Designing a nanobody against the dehydratase FabA

FabA is a 3-hydroxyacyl-[acyl-carrier-protein] dehydratase, an enzyme of bacterial fatty acid synthesis. The version used here came from Rhodobacterales.

Target sequence: MPDFPRRFDRDALLACARGELFGPGNAQLPADPMLMMDRITDISADGGAYGKGHVVAELDIRPDLWFFPPHFPGNPVMPGCLMLDGLWQLTGFNLGWRGWTGQGFALGAGQIKLTGMVRPDRRLVRYFVDFTKIIDRRLKMGVADGRLEADGETVCEVKDMRVGLAAAQDAGRGG

Starting nanobody: DVQLVESGGGLVQPGGSLRLSCAASESILKSYVPAWYRQGPGEQRELVAVIQGKSNTEYADSVKGRFTISRDNAKNMVYLLMSNLRPEDTAVYYCNRFLRGPWGQGTQVTVSS

This is the structural model for those sequences.
Amino acid sequence: MPDFPRRFDRDALLACARGELFGPGNAQLPADPMLMMDRITDISADGGAYGKGHVVAELDIRPDLWFFPPHFPGNPVMPGCLMLDGLWQLTGFNLGWRGWTGQGFALGAGQIKLTGMVRPDRRLVRYFVDFTKIIDRRLKMGVADGRLEADGETVCEVKDMRVGLAAAQDAGRGG
Amino acid sequence: DVQLVESGGGLVQPGGSLRLSCAASESILKSYVPAWYRQGPGEQRELVAVIQGKSNTEYADSVKGRFTISRDNAKNMVYLLMSNLRPEDTAVYYCNRFLRGPWGQGTQVTVSS
């Protein structure tokens, strides 16, 4: 299996959101404003801390990002739930990118540690996803650890994120 | 629903050059990461080159420095310029819009003395 493309710009991520990168019925990223990164800077099926695949992505931090005014009025900070969702988005993206079919579903996460804040005066968030286990059976699932850095400082760590891919009809049918 | 048609293949001597063309609709070029794949005799299909936007290109190690992918959005075309061709470049070449199938007929490139 080829190990590229290794980089995806914003237009490619938006195409993925429309079902136009991996094709109809396959993995999609959410559309704006729920798309939580501007680019993927590296991706692999056999790299990362555990040699089972990884993703590195970036979000440019600007004061006008949609989540700052409402979270919280007068006290803007990036929500931890969006940090987690960004990590889940990238986990599912890697599974689709490696050739798996079906749409992505977040299935859970283990420990979540929020160790710093991302306020509007930051410049760059980087996401790091490292797969620890690949389950390619009837249920196709990846298990990964995740981390965010803001301007080089770790602000979020997540263990045992679980994302599966399944055909939509399989999700709703007894068979 | 894929509307990509590959052309420009043929027989060429080692060291020669060839330009493959892929006709695509404007919406396909704006919405996708166009790519070239190839499948040699008895081999698995492999990704050869990909382009995002104007010039964000990536290549398989086996063709890096010899092949150039490009796009012309005004003409709705994606190209693969192949230089310094080798016998191991012999394959059916496919243009693709989804980074996977379905696949068209492709265009045959044969590098032989």
């Amino acid at each position: 299996m080829p190990d590229f493309p290794r980089r995806f710009d914003r237009d490619a991520l938006l195409a993925c959101a429309r079902g136009e990168l991996f094709g109809p019925g396959n993995a999609q990223l959410p559309a704006d404003p729920m798309l939580m990164m501007d680019r993927i800077t590296d991706i692999s099926a056999d790299g990362g801390a555990y040699g089972k695949g990884h993703v590195v992505a970036e979000l440019d931090i600007r004061p006008d990002l949609w989540f700052f005014p409402p979270h919280f009025p007068g006290n803007p900070v990036m929500p931890g739930c969006l940090m987690l969702d960004g990590l889940w988005q990238l986990t599912g993206f890697n599974l689709g990118w490696r050739g798996w079919t079906g749409q992505g579903f977040a299935l859970g996460a283990g420990q979540i540690k929020l160790t710093g804040m991302v306020r509007p005066d930051r410049r760059l968030v980087r996401y790091f996803v490292d797969f620890t286990k690949i389950i390619d059976r009837r249920l196709k699932m990846g298990v990964a650890d995740g981390r965010l850095e803001a301007d080089g400082e770790t602000v979020c760590e997540v263990k045992d994120m679980r994302v599966g891919l399944a055909a939509a009809q399989d999700a709703g049918r007894g068979g | 629903d894929v509307q990509l048609v590959e052309s420009g293949g043929g027989l060429v001597q080692p060291g020669g050059s060839l330009r493959l063309s892929c006709a695509a609709s404007e919406s396909i070029l704006k919405s996708y990461v166009p790519a070239w794949y190839r499948q040699g005799p008895g081999e698995q299909r492999e990704l050869v080159a990909v382009i995002q936007g104007k010039s964000n290109t990536e290549y398989a190690d086996s063709v890096k420095g010899r092949f150039t992918i490009s796009r012309d959005n005004a003409k709705n075309m994606v190209y693969l310029l192949m230089s310094n061709l080798r016998p191991e470049d012999t394959a059916v070449y496919y243009c693709n819009r989804f980074l996977r199938g379905p696949w068209g007929q492709g265009t045959q490139v044969t590098v032989s003395s």

The site combined the target's N-terminal loop (D3 to D9), helical residues D11, A12 and A15, a loop from E20 to G23, and a patch around G96 and W97. Numbering runs sequentially along each chain and follows no antibody scheme. All structures and outcomes here are model predictions, and none was tested experimentally. Each trial altered the best design so far, called the baseline.

Trial 1. Taken together, Y to R at position 32, G to L at 53, L to F at 99 and R to L at 100 appeared to disfavor binding in the model. In CDR3, F99 traded the target's P5, F8 and L21 for F22, W97 and G99, while L100 lost arginine's hydrogen bond to the target's G96 backbone. L53 gained packing against the target's D11, but R32 only grazed E20. No single change could be blamed.

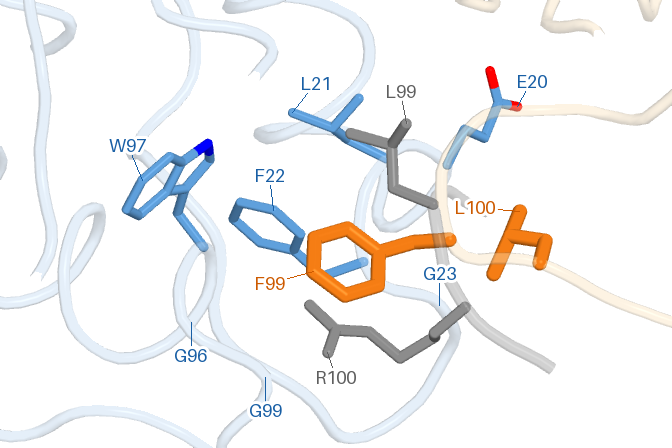
L to F at 99 and R to L at 100 near the target's L21, F22, G96 and W97, with old side chains gray, new ones orange and target residues blue. In every panel, a dashed line is a polar contact in that particular model; a bond that most other predictions lack is treated as absent in the text.

Trial 2. Carrying Y to F at position 32, V to A at 50, Q to R at 52 and G to T at 53, the binder was predicted to bind far worse than the baseline. Previously, V50 in CDR2 had rested on the target's F4 and P5, and Q52 had hydrogen-bonded to the backbone of R7 and D9. The variant could not be placed reliably, so its contacts offered no explanation.

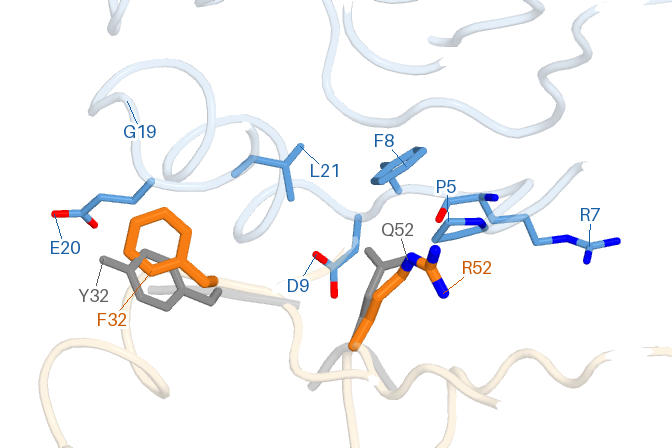
Q to R at 52 and Y to F at 32, laid onto the earlier pose near the target's R7, F8, D9 and E20.

Trial 3. With S to T at position 31, Y to R at 32, F to Y at 98 and R to E at 100 in place, the binder was predicted to underperform the baseline. The pose shifted, R32 formed a salt bridge with the target's E20, and Y98 lay against P5, F8 and L21. However, T31 lost the hydrogen bond to the target's R18, and E100 held no stable contact. The new salt bridge apparently could not make up for the rest.

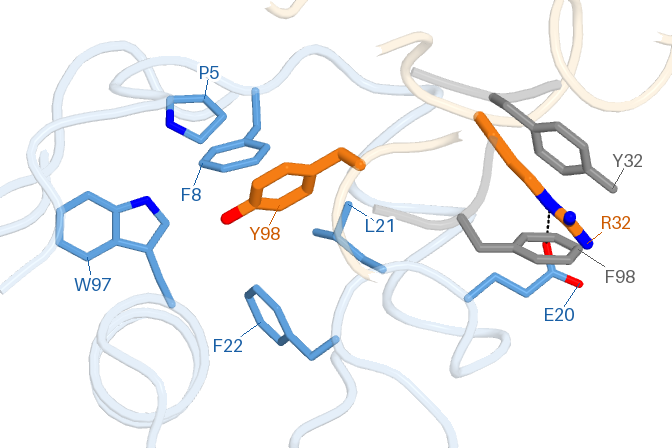
F to Y at 98 and Y to R at 32 near the target's P5, F8, E20 and L21, with the old binder laid onto the new pose.

Trial 4. Under a change of F to I at position 98, computed binding was worse. This CDR3 side chain moved from the target's E20, G23 and P24 to P5, F8 and L21. The binder's L99 left P5 for F22 and W97, and R100 lost its bond to the target's G96 backbone. Isoleucine suits a nonpolar patch, but the rearrangement may have cost more than it returned.

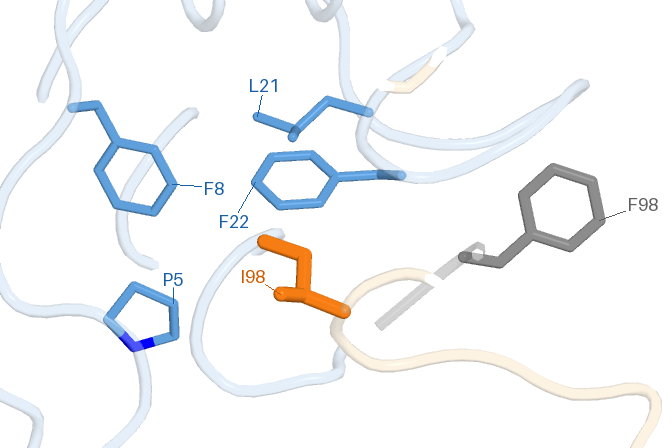
F to I at 98 near the target's P5, F8, L21 and F22, with the old binder laid onto the new pose.

Trial 5. Benchmarked against the baseline, the variant with V to I at position 50 ranked lower for predicted binding. Valine had sat against the target's F4 and P5, whereas isoleucine gave no dependable pose. Perhaps there was no room for an extra carbon.

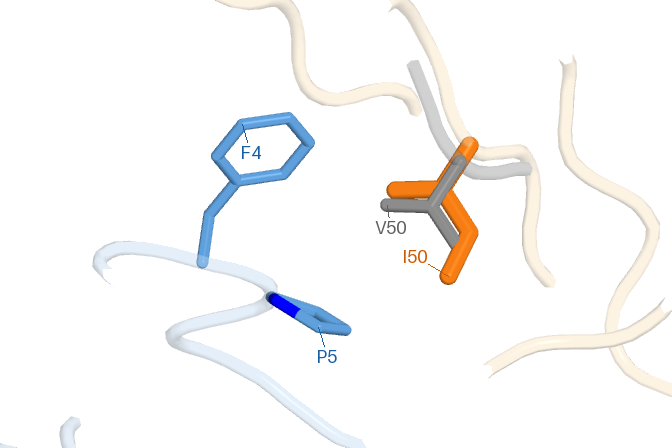
V to I at 50 beside the target's F4 and P5.

Trial 6. Changing F to Y at position 98 was expected to improve binding. The ring left the target's E20, G23 and P24 for P5, F22 and W97, whose rings plausibly suit a flat aromatic better than they would isoleucine. No hydrogen bond explained the benefit of the hydroxyl. This change had also been part of trial 3, which suggests its companions were the problem there. Y98 joined the baseline.

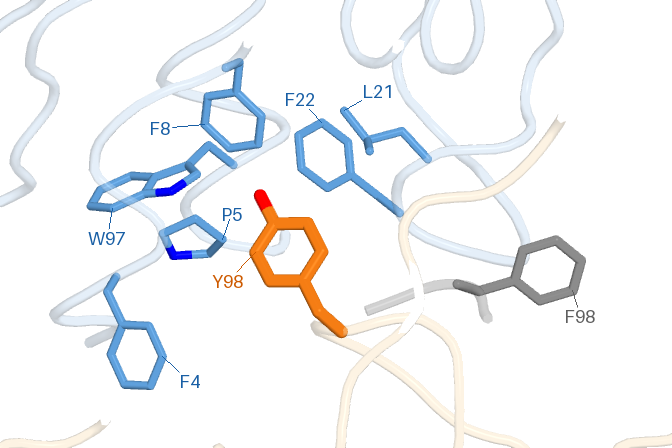
F to Y at 98 near the target's P5, F22 and W97, with the old binder laid onto the new pose.

Trial 7. Taken on its own, G to Y at position 53 appeared to disfavor binding strongly in the model. This CDR2 glycine had no lasting target contact, and the tyrosine variant had no reliable pose. The loop may need glycine's flexibility or small size, though the contacts could not show this.

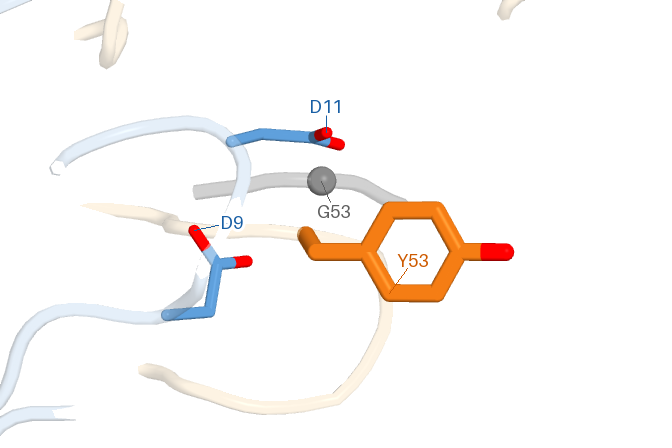
G to Y at 53 near the target's D9 and D11.

Trial 8. Carrying Y to L at position 32, V to L at 33, P to L at 34 and L to R at 99, the binder was predicted to bind better than the baseline. In CDR1, Y32 had only brushed the target's E20, whereas L32 settled against D11 and A12. L33 kept the contact with L21, and position 34 still made no consistent contact. Where L99 had leaned on the target's W97, R99 lay along F22 and hydrogen-bonded to the backbone of G96 and W97, a natural role for a long hydrogen-bond donor. The gain came despite the binder's D61 nearing the like-charged target D3. All four changes were carried forward and shared the credit.

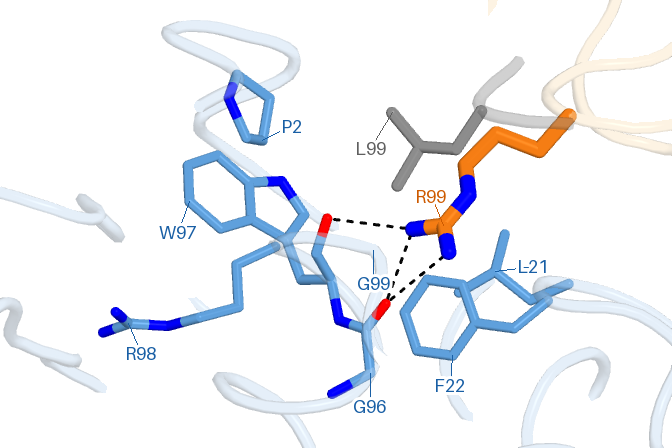
L to R at 99 near the target's F22, G96 and W97.

Trial 9. With Q to F at position 52 in place, the binder was predicted to underperform the baseline by a wide margin. Phenylalanine touched the target's P5, F8 and A12 but could not replace glutamine's hydrogen bonds to the R7 and D9 backbone. The pose shifted, and the binder's E58 lost its salt bridge with R7. Those polar links probably held CDR2 in register.

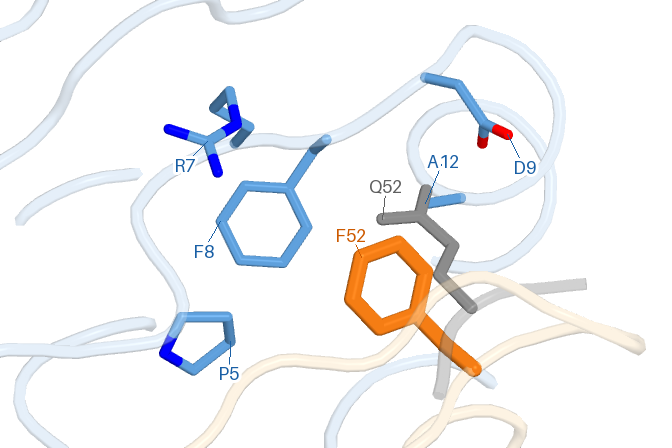
Q to F at 52 near the target's R7, F8, D9 and A12.

Trial 10. Under a change of E to R at position 58, computed binding was far worse. This CDR2 glutamate had lain along the target's P5, R6 and R7, bonding to the backbone of both arginines and pairing with R7's charge. The variant had no trustworthy pose, but a positive charge would likely be repelled here.

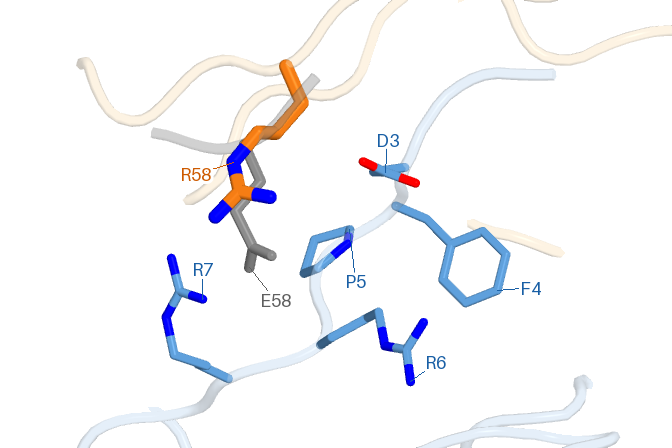
E to R at 58 beside the target's P5, R6 and R7.

Trial 11. Benchmarked against the baseline, the variant with Q to M at position 52 ranked far lower for predicted binding. Methionine touched the target's F8, but the backbone bonds to R7 and D9 vanished, the pose moved, and the binder's E58 lost a hydrogen bond to R7. Since methionine is close to glutamine in size, the amide seemed to be what mattered.

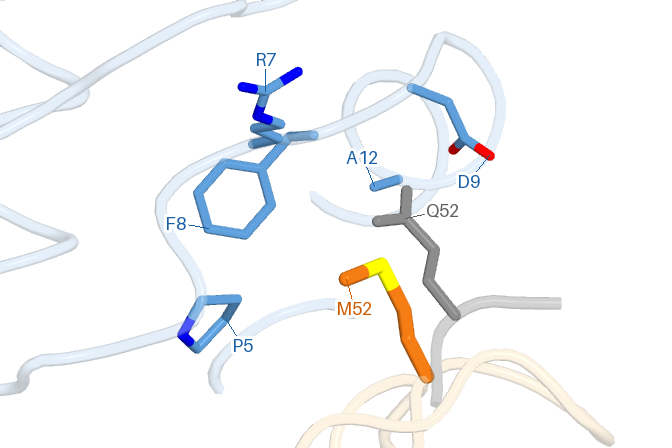
Q to M at 52 near the target's R7, F8 and D9.

Trial 12. Changing E to S at position 58 was expected to weaken binding greatly. Serine touched the target's F4 and P5, losing the backbone bonds to R6 and R7 and the salt bridge. Merely avoiding a positive charge was not enough, so the position appeared to need glutamate's reach and acidity.

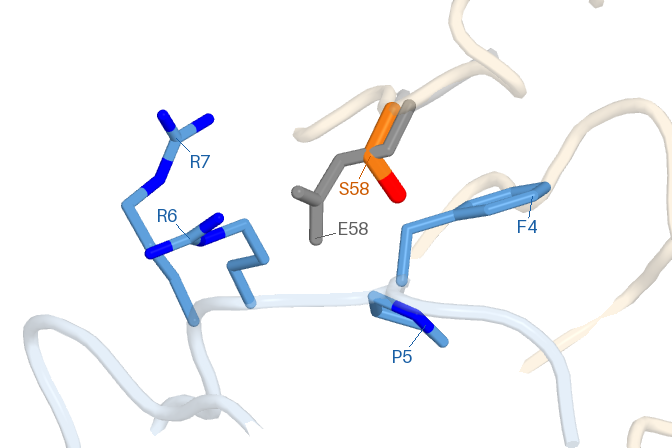
E to S at 58 beside the target's F4, P5, R6 and R7.

Trial 13. Taken on its own, L to V at position 32 appeared to favor binding in the model. Both side chains sat against the target's D11 and A12, so the contacts did not explain the gain, though compact valine may fit the helix surface more easily. V32 entered the baseline.

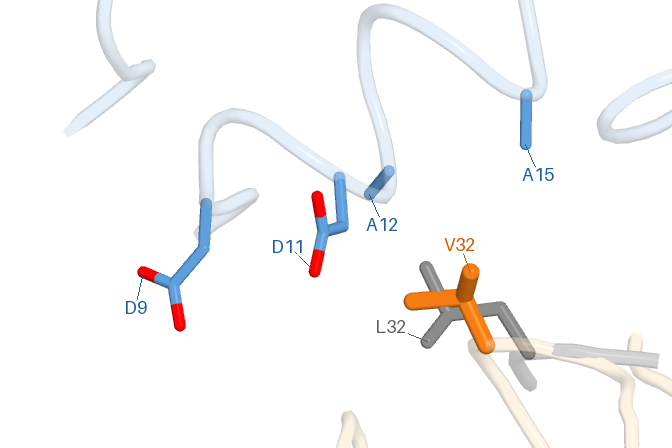
L to V at 32 beside the target's D11 and A12.

Trial 14. Carrying V to A at position 50, the binder was predicted to bind far worse than the baseline. Alanine still touched the target's F4 but no longer reached P5. The binder's L33 also lost contact with F8, and E58 its packing against R6, suggesting that valine's bulk supported its neighbors too.

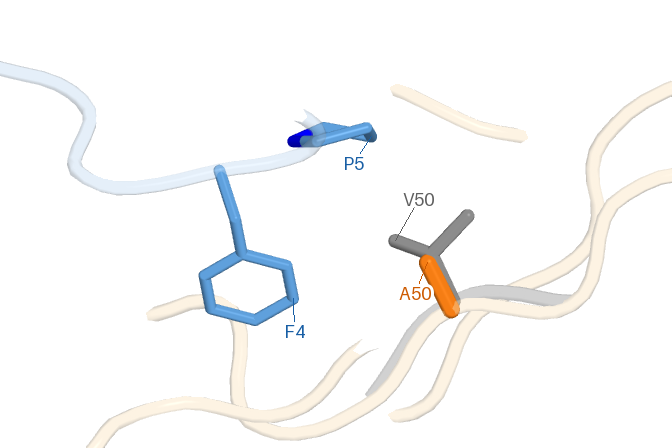
V to A at 50 beside the target's F4 and P5.

Trial 15. With V to I at position 32, Q to E at 52, Y to S at 59 and R to P at 100 in place, the binder was predicted to fall far short of the baseline. I32 kept the target's D11 and A12, while positions 59 and 100 had little contact before or after. E52 bonded to the backbone of the target's D9 and A12, but lost R7 and put a negative charge beside D9. Repulsion was a plausible cause, although the other changes could have contributed.

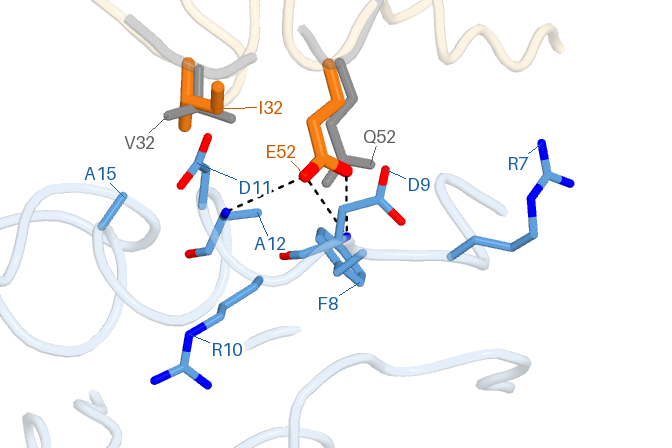
Q to E at 52 and V to I at 32 near the target's R7, D9, D11 and A12.

Trial 16. Under a change of V to N at position 50, computed binding was far worse. Asparagine kept the target's P5 but lost F4, and the binder's E58 lost its bond to the R7 backbone. A new hydrogen bond from the binder's N56 to D9 did not compensate. A polar amide was probably a poor match for these nonpolar rings.

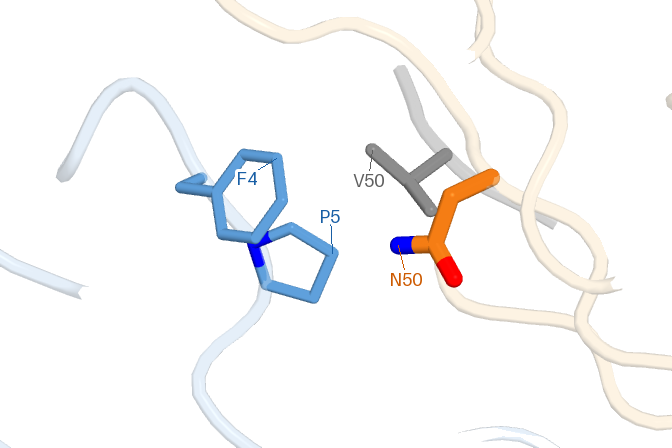
V to N at 50 beside the target's F4 and P5.

Trial 17. Benchmarked against the baseline, the variant with Q to I at position 52 ranked lower for predicted binding. Isoleucine rested on the target's P5 and F8 without bonding to the R7 and D9 backbone. The pose shifted, taking the binder's V32 from D11 and A12 toward A15 and E20. Again, nonpolar contact seemed unable to replace glutamine's hydrogen bonds.

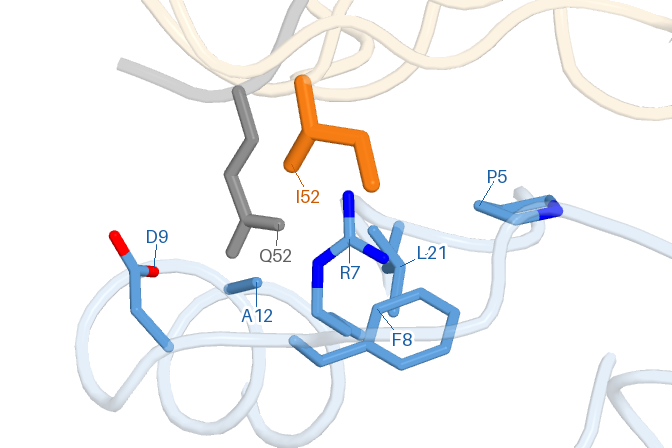
Q to I at 52 near the target's P5, R7, F8 and D9.

The best design came from trial 13, with V32, L33, L34, Y98 and R99 differing from the start. It was predicted to bind far better than the starting nanobody, and its interface was modelled with confidence.

Final nanobody: DVQLVESGGGLVQPGGSLRLSCAASESILKSVLLAWYRQGPGEQRELVAVIQGKSNTEYADSVKGRFTISRDNAKNMVYLLMSNLRPEDTAVYYCNRYRRGPWGQGTQVTVSS

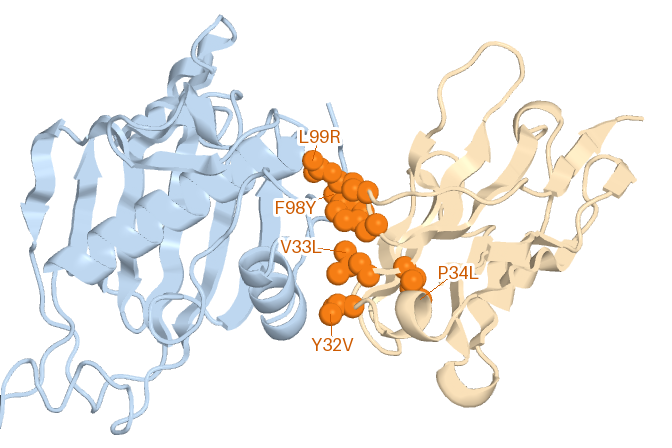
The final complex, with the target pale blue, the binder pale orange and side chains that differ from the start as orange spheres.

Against this target, the predictions favor a CDR2 that grips the N-terminal loop: glutamine at 52 for the R7 and D9 backbone, glutamate at 58 for R6 and R7, and valine at 50 for F4 and P5. The binder's N56 and T57 add hydrogen bonds to R7, while framework L47 and A60 cover F4. In CDR1, they favor compact valine at 32 against the target's D11 and A12, and in CDR3, tyrosine at 98 against P5, L21 and F22. Leucine at 33 on the target's F8 and L21, and arginine at 99 reaching the G96 and W97 backbone, complete the interface, though neither was tested alone. The predictions argue against nonpolar replacements at 52 and probably charged ones, against removing or reversing the charge at 58, against a smaller, larger or polar residue at 50, and against a bulky ring at 53.